Mutational analysis of a nanobody against a GIY-YIG domain-containing protein

The starting design was a nanobody (VHH) modelled with all three CDRs against a helix and neighbouring strands of its target, a GIY-YIG domain-containing protein. All structures and binding effects described here were computed, not measured.

Target sequence: MNSGIAQPGKAEPQWYLYLLECQRGTYTGITNNLAKRYQAHCTGKGARYTRANPPIALLGAEPFEDRAAASRAEYQLKQQTPSQKRRWAKQWPIQLDAH

Starting design: QVQLVESGGGLVQPGGSLRLSCAASRSISNAYNMGWYRQAPGKERESVASHLIFGRIYYADSVKGRFTISRDNAKNTVYLQMNSLKPEDTAVYYCTTLLREDMTQSWGQGTQVTVSS

Structure prediction before any mutation:
Amino acid sequence: MNSGIAQPGKAEPQWYLYLLECQRGTYTGITNNLAKRYQAHCTGKGARYTRANPPIALLGAEPFEDRAAASRAEYQLKQQTPSQKRRWAKQWPIQLDAH
Amino acid sequence: QVQLVESGGGLVQPGGSLRLSCAASRSISNAYNMGWYRQAPGKERESVASHLIFGRIYYADSVKGRFTISRDNAKNTVYLQMNSLKPEDTAVYYCTTLLREDMTQSWGQGTQVTVSS
């Protein structure tokens, strides 16, 4: 049995503010697991809005250090027009994990 | 990463037809979405037609009844048949997909469609 436990630098889950294009309009949300949350929206288990109005694309996602920061940004983004939200999303394409 | 290459754009008179193709460098059978957007000069990019999860298909109201999306999974290709074209359909058409393994909405380079008398 190991006599000690090494604690390498522990990464906190990455929080994201994201924008979905839906059949009618957009949906704004936050998550610490984009794949799981997008899957939930696609299967009608993500939100009432997206069950009735399924996603057709993931337009962008901005990373944040913690949930509180993501929530504050979510509040601000939800007050923007659909055009402004789409412009915001273009600045935050989802980057591939190439490492 | 998936690479997407569009083809089939061109100049056509109003009422005419074009068929766009988009070849993917990887299998598209596991896509969350696969379809077409367009962007006219001075306008925001807008969704046109998409294959969605569970066999669902989306069409924008402006193209319903005129455009048909289809795909050939064996060729990793999606098509957009565009009939009864109008000057308002003039735009660069982009293919796009979100594969489950990537979680990146990938985009092609675009193909120009011009509908002019």

Residues are numbered sequentially along each chain, not by an antibody scheme. Binder Y32, I53, F54, L98 and M103 lined the target helix bearing A35, Y38, Q39, C42 and T43. Binder Y37, L52, Y58 and Q105 covered the target strand from I56 to L58, and binder N33 linked helix and strand through hydrogen bonds. Each round mutated the running best, initially this design, and was compared with it.

Round 1. I53L in CDR2 gave stronger predicted binding. Leucine rested against target C42 just as isoleucine had, while binder Y32 lost its packing with target Q39. These contacts did not explain the gain. The variant became the running best.

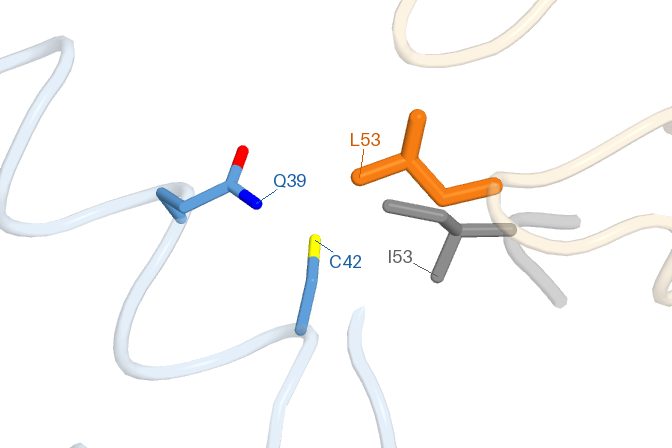
I53L beside target Q39 and C42, with the old side chain in gray, the new one in orange and target residues in blue. Dashes in these pictures mark polar contacts in a single prediction; the description keeps to bonds found in a majority of the models.

Round 2. T104I in CDR3 was computed to be strongly unfavorable. Threonine had lain against target loop residue I94 and hydrogen-bonded to its backbone, whereas the variant could not be placed reliably. Isoleucine is larger and has no hydroxyl, either of which may have mattered in this design. Threonine was retained.

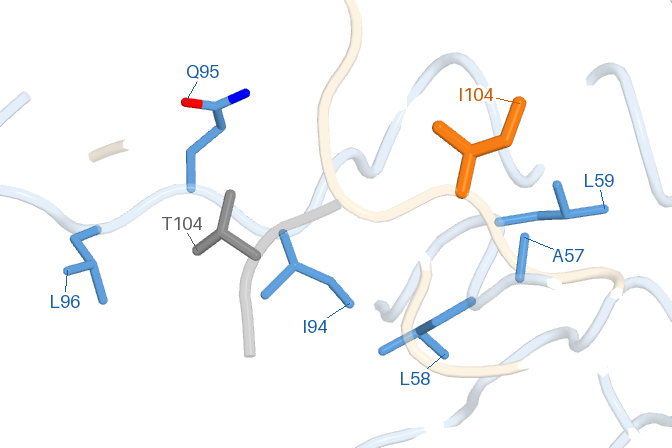
T104I overlaid on the earlier pose, near target L58, I94 and L96.

Round 3. With Y32L/M103I, predicted binding was much weaker. Binder Y32 in CDR1 and M103 in CDR3 had both contacted target Y38, and the methionine also reached target L34 and A35. No dependable pose emerged. Shorter, branched side chains may have covered the helix poorly, but the two effects could not be separated. The pair was discarded.

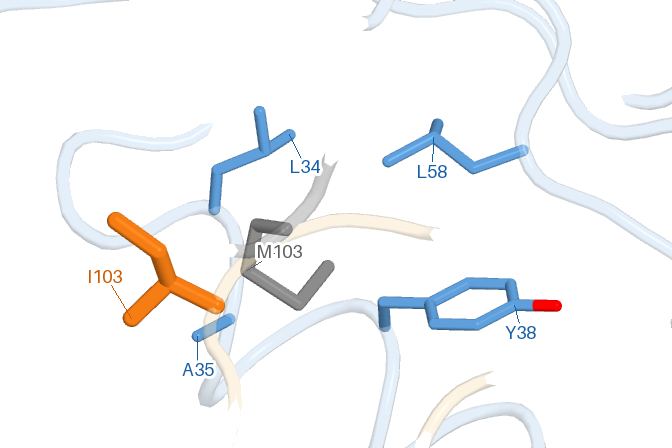
M103I among target L34, A35, Y38 and L58.

Round 4. The CDR2 pair L52T/R56H weakened predicted binding sharply. Binder L52 had made a hydrophobic contact with target I56, while binder R56 only grazed target C42 and P54. The variant's placement was uncertain. A small, polar threonine plausibly covered target I56 less well, although the histidine could also have contributed. Neither mutation was kept.

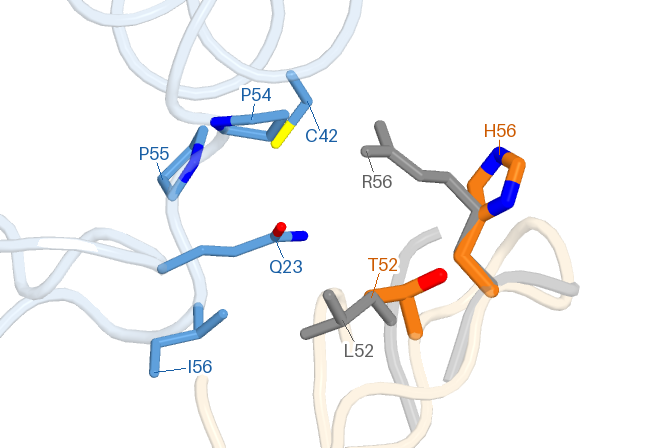
L52T/R56H superimposed on the earlier pose, with target C42, P54 and I56.

Round 5. F54L/R56N, also in CDR2, was computed to be unfavorable. Binder F54 had sat against target T43, but leucine only brushed target C42 and T43, and asparagine lost the arginine's marginal contacts. Binder Y32 regained its packing with target Q39. Thinner coverage of the helix end was a possible cause, and the running best stood.

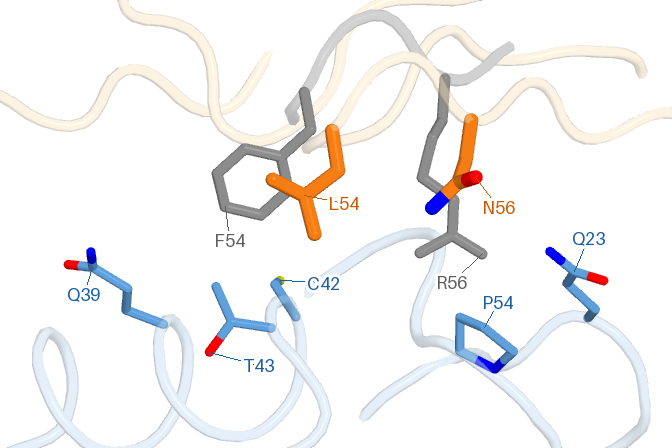
F54L/R56N near target C42, T43 and P54.

Round 6. L52Q/L98M led to far weaker predicted binding. Binder L52 had covered target I56, and L98 in CDR3 had bridged target Y38 and L58. The variant had no convincing binding mode and was dropped. Either a polar amide on a hydrophobic contact or a longer, more flexible chain between helix and strand could have been responsible.

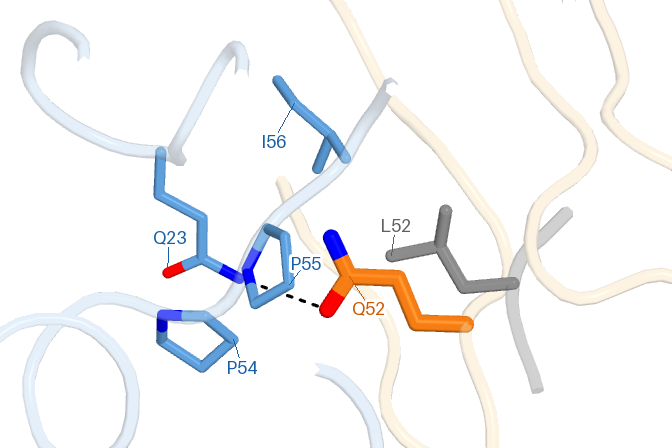
L52Q with target Q23, P54, P55 and I56.

Round 7. The single CDR3 mutation Q105M was computed to be highly unfavorable. Glutamine had lain against target A57 and hydrogen-bonded to the backbone of target L58. Methionine is similar in length but has no amide, so the lack of a reliable pose suggested that polar pairing with this strand helped to position the binder. Glutamine stayed.

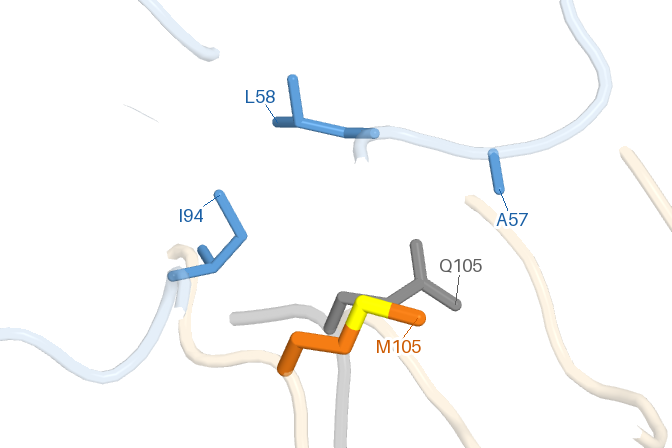
Q105M beside target A57, L58 and I94.

Round 8. For Y32M/Y58R, predicted binding was much weaker. Binder Y32 had contacted target Y38, and binder Y58 in CDR2 had covered target Q23 and I56. With both rings replaced by flexible chains, the complex was poorly defined, perhaps for want of flat packing surfaces. The loss could not be assigned to either mutation, and both were set aside.

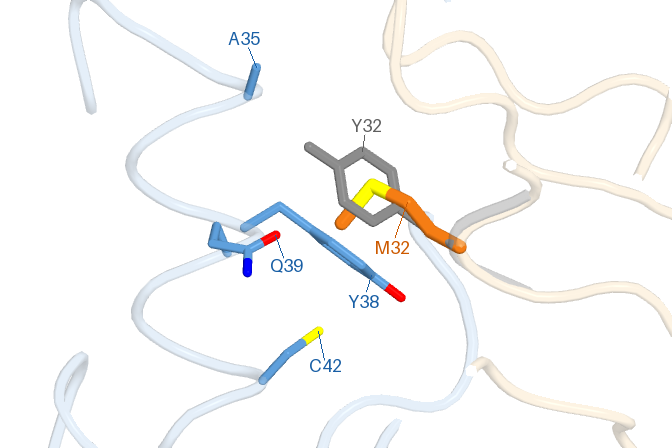
Y32M laid over the earlier pose, with target A35, Y38, Q39 and C42.

Round 9. Y32R/S50A was strongly unfavorable in the computation. Binder S50 in CDR2 had made only glancing contact with target I56, so exchanging the ring next to target Y38 for a charged chain seemed the likelier cause, though this round did not isolate it. The variant lacked a trustworthy pose and was not adopted.

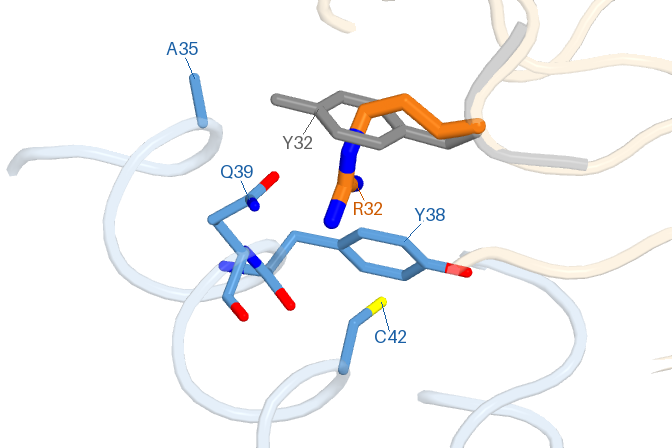
Y32R overlaid on the earlier pose, facing target Y38 and Q39.

Round 10. T104V made predicted binding weaker. Valine, which has a methyl in place of threonine's hydroxyl, lost both the backbone hydrogen bond and the packing at target I94. The binder took a different pose, in which V104 had no lasting target contact. The hydrogen bond may have helped to hold this particular design in place, and the round 1 variant remained the running best.

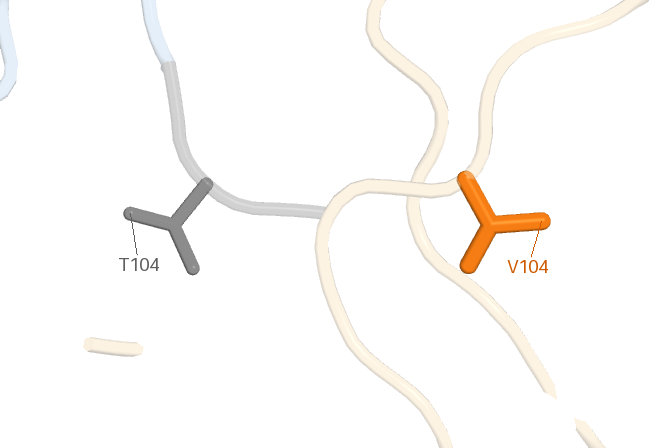
T104V with the old binder laid onto the new pose and no target residue near enough to draw.

Round 11. L53F/F54Y made predicted binding stronger. Where leucine had reached only target C42, binder F53 spanned target Q39, C42 and T43, and binder Y54 preserved the contact with target T43. Binder Y32 recovered its packing and hydrogen bond with target Q39, and framework E44 gained a hydrogen bond to target S83. Broader aromatic coverage of the helix was a reasonable explanation, although neither mutation was tested alone. Both were carried forward.

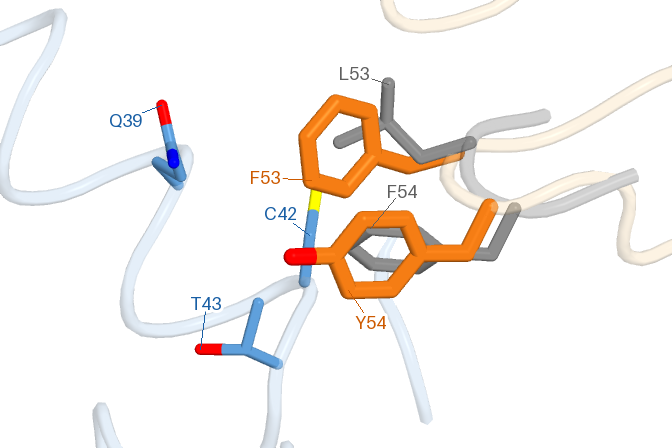
L53F/F54Y against target Q39, C42 and T43.

Round 12. Y32T/F53N was computed to be very unfavorable. The two binder rings had together covered target Y38, Q39, C42 and T43, with the tyrosine hydrogen-bonded to target Q39. Small polar residues probably could not fill that space, and no well-defined complex was obtained. The running best was unchanged.

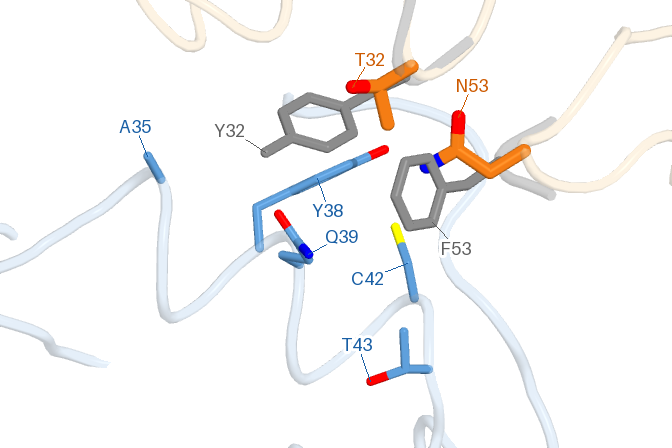
Y32T/F53N superimposed on the earlier pose, along target Y38, Q39, C42 and T43.

Round 13. With M34V/T104V, predicted binding was stronger. Binder V104 exchanged threonine's hydrogen bond to the target I94 backbone for hydrophobic packing with target I94 and L96. Binder position 34 in CDR1 made no persistent target contact before or after. Because T104V alone had been unfavorable in round 10, its effect may have depended on M34V or on the mutations from round 11. This variant became the running best.

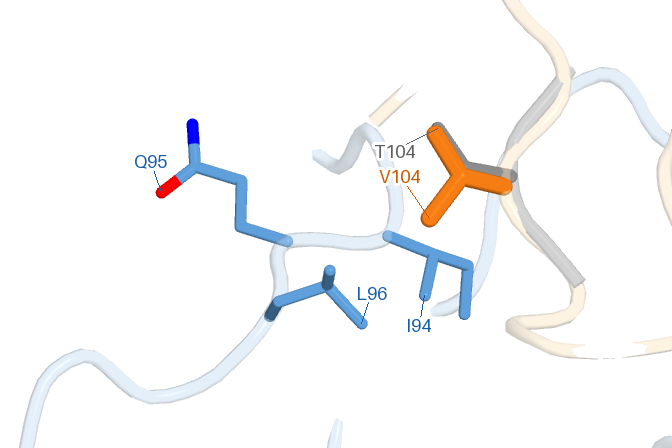
T104V next to target I94, Q95 and L96.

Round 14. Y32R on its own was computed to be strongly unfavorable. It removed a ring that had lain against target Y38 and Q39 and a hydrogen bond to the latter, leaving the binder's position unresolved. This isolated the importance of the tyrosine and suggested that its loss had also contributed in rounds 3, 8, 9 and 12. It was retained.

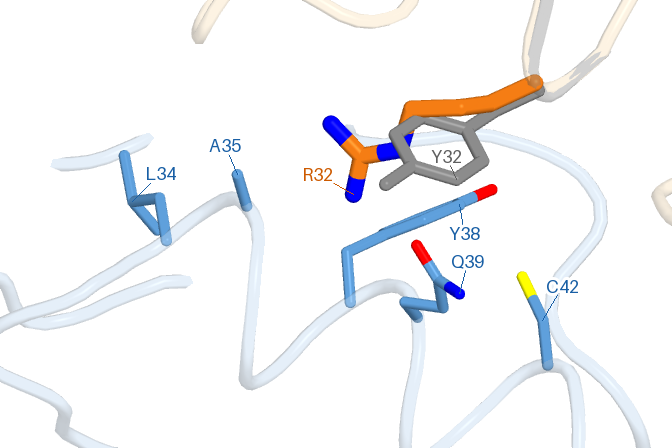
Y32R placed on the earlier pose, near target A35, Y38, Q39 and C42.

Round 15. R56N/L98N left predicted binding far weaker. Binder N98 still contacted target Y38 and even hydrogen-bonded to it, but no longer reached target L58, while binder N56 made no stable contact. Binder Y32 gained packing with target C42 but lost its hydrogen bond to target Q39, and framework Y37 lost its bond and packing with target E21. The new polar contact apparently did not offset these losses, and the pair was rejected.

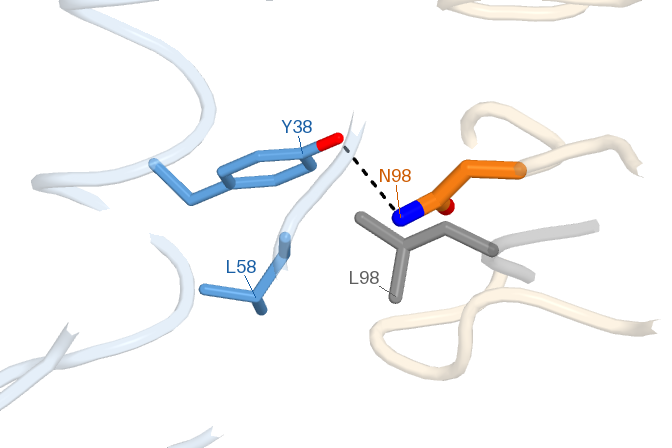
L98N with target Y38 and L58.

Round 16. The CDR1 pair Y32T/N33D was computed to be highly unfavorable. Binder N33 had hydrogen-bonded to target Y38 and the backbone of target I56. Aspartate adds a charge and lacks the amide's donor group, but the simultaneous loss of the tyrosine at target Y38 and Q39 obscured its effect. The variant could not be positioned with confidence and was discarded.

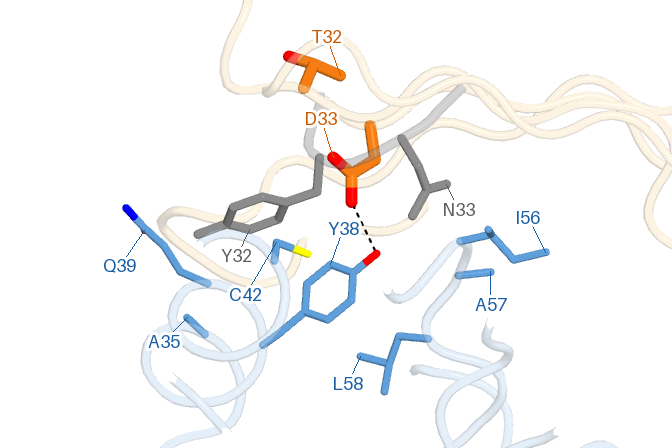
Y32T/N33D near target Y38, Q39 and I56.

The best design overall came from round 13 and differed from the start by M34V/I53F/F54Y/T104V. Its predicted binding was far stronger than that of the starting design, and its interface was modelled with moderate confidence.

Final design: QVQLVESGGGLVQPGGSLRLSCAASRSISNAYNVGWYRQAPGKERESVASHLFYGRIYYADSVKGRFTISRDNAKNTVYLQMNSLKPEDTAVYYCTTLLREDMVQSWGQGTQVTVSS

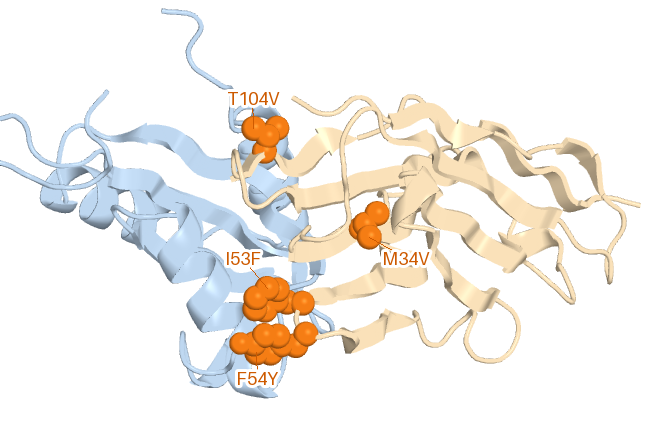
The final complex, with the target in pale blue, the binder in pale orange and side chains that differ from the start as orange spheres.

Against this target, the predictions favored aromatic coverage of the helix: binder Y32 on target Y38 and Q39, with binder F53 and Y54 toward target T43. They also favored keeping hydrophobic binder L98 and M103 around target Y38, and binder L52 and Y58 over target I56, although these positions were only mutated in pairs. The preferred designs met the strand backbone with the amides of binder N33 and Q105, the latter supported by a single mutation. Valine at binder 104 suited target I94 and L96 only in the design that also carried V34, F53 and Y54.

The framework contacts were not tested. In the final model, binder Y37 hydrogen-bonded to target E21, binder E44 paired with target S83 and R86, and binder R45 lay near the like charge of target K90. The predictions argued against replacing binder Y32, removing the amide of binder Q105, or combining mutations that put polar side chains at binder positions 52, 53 or 98.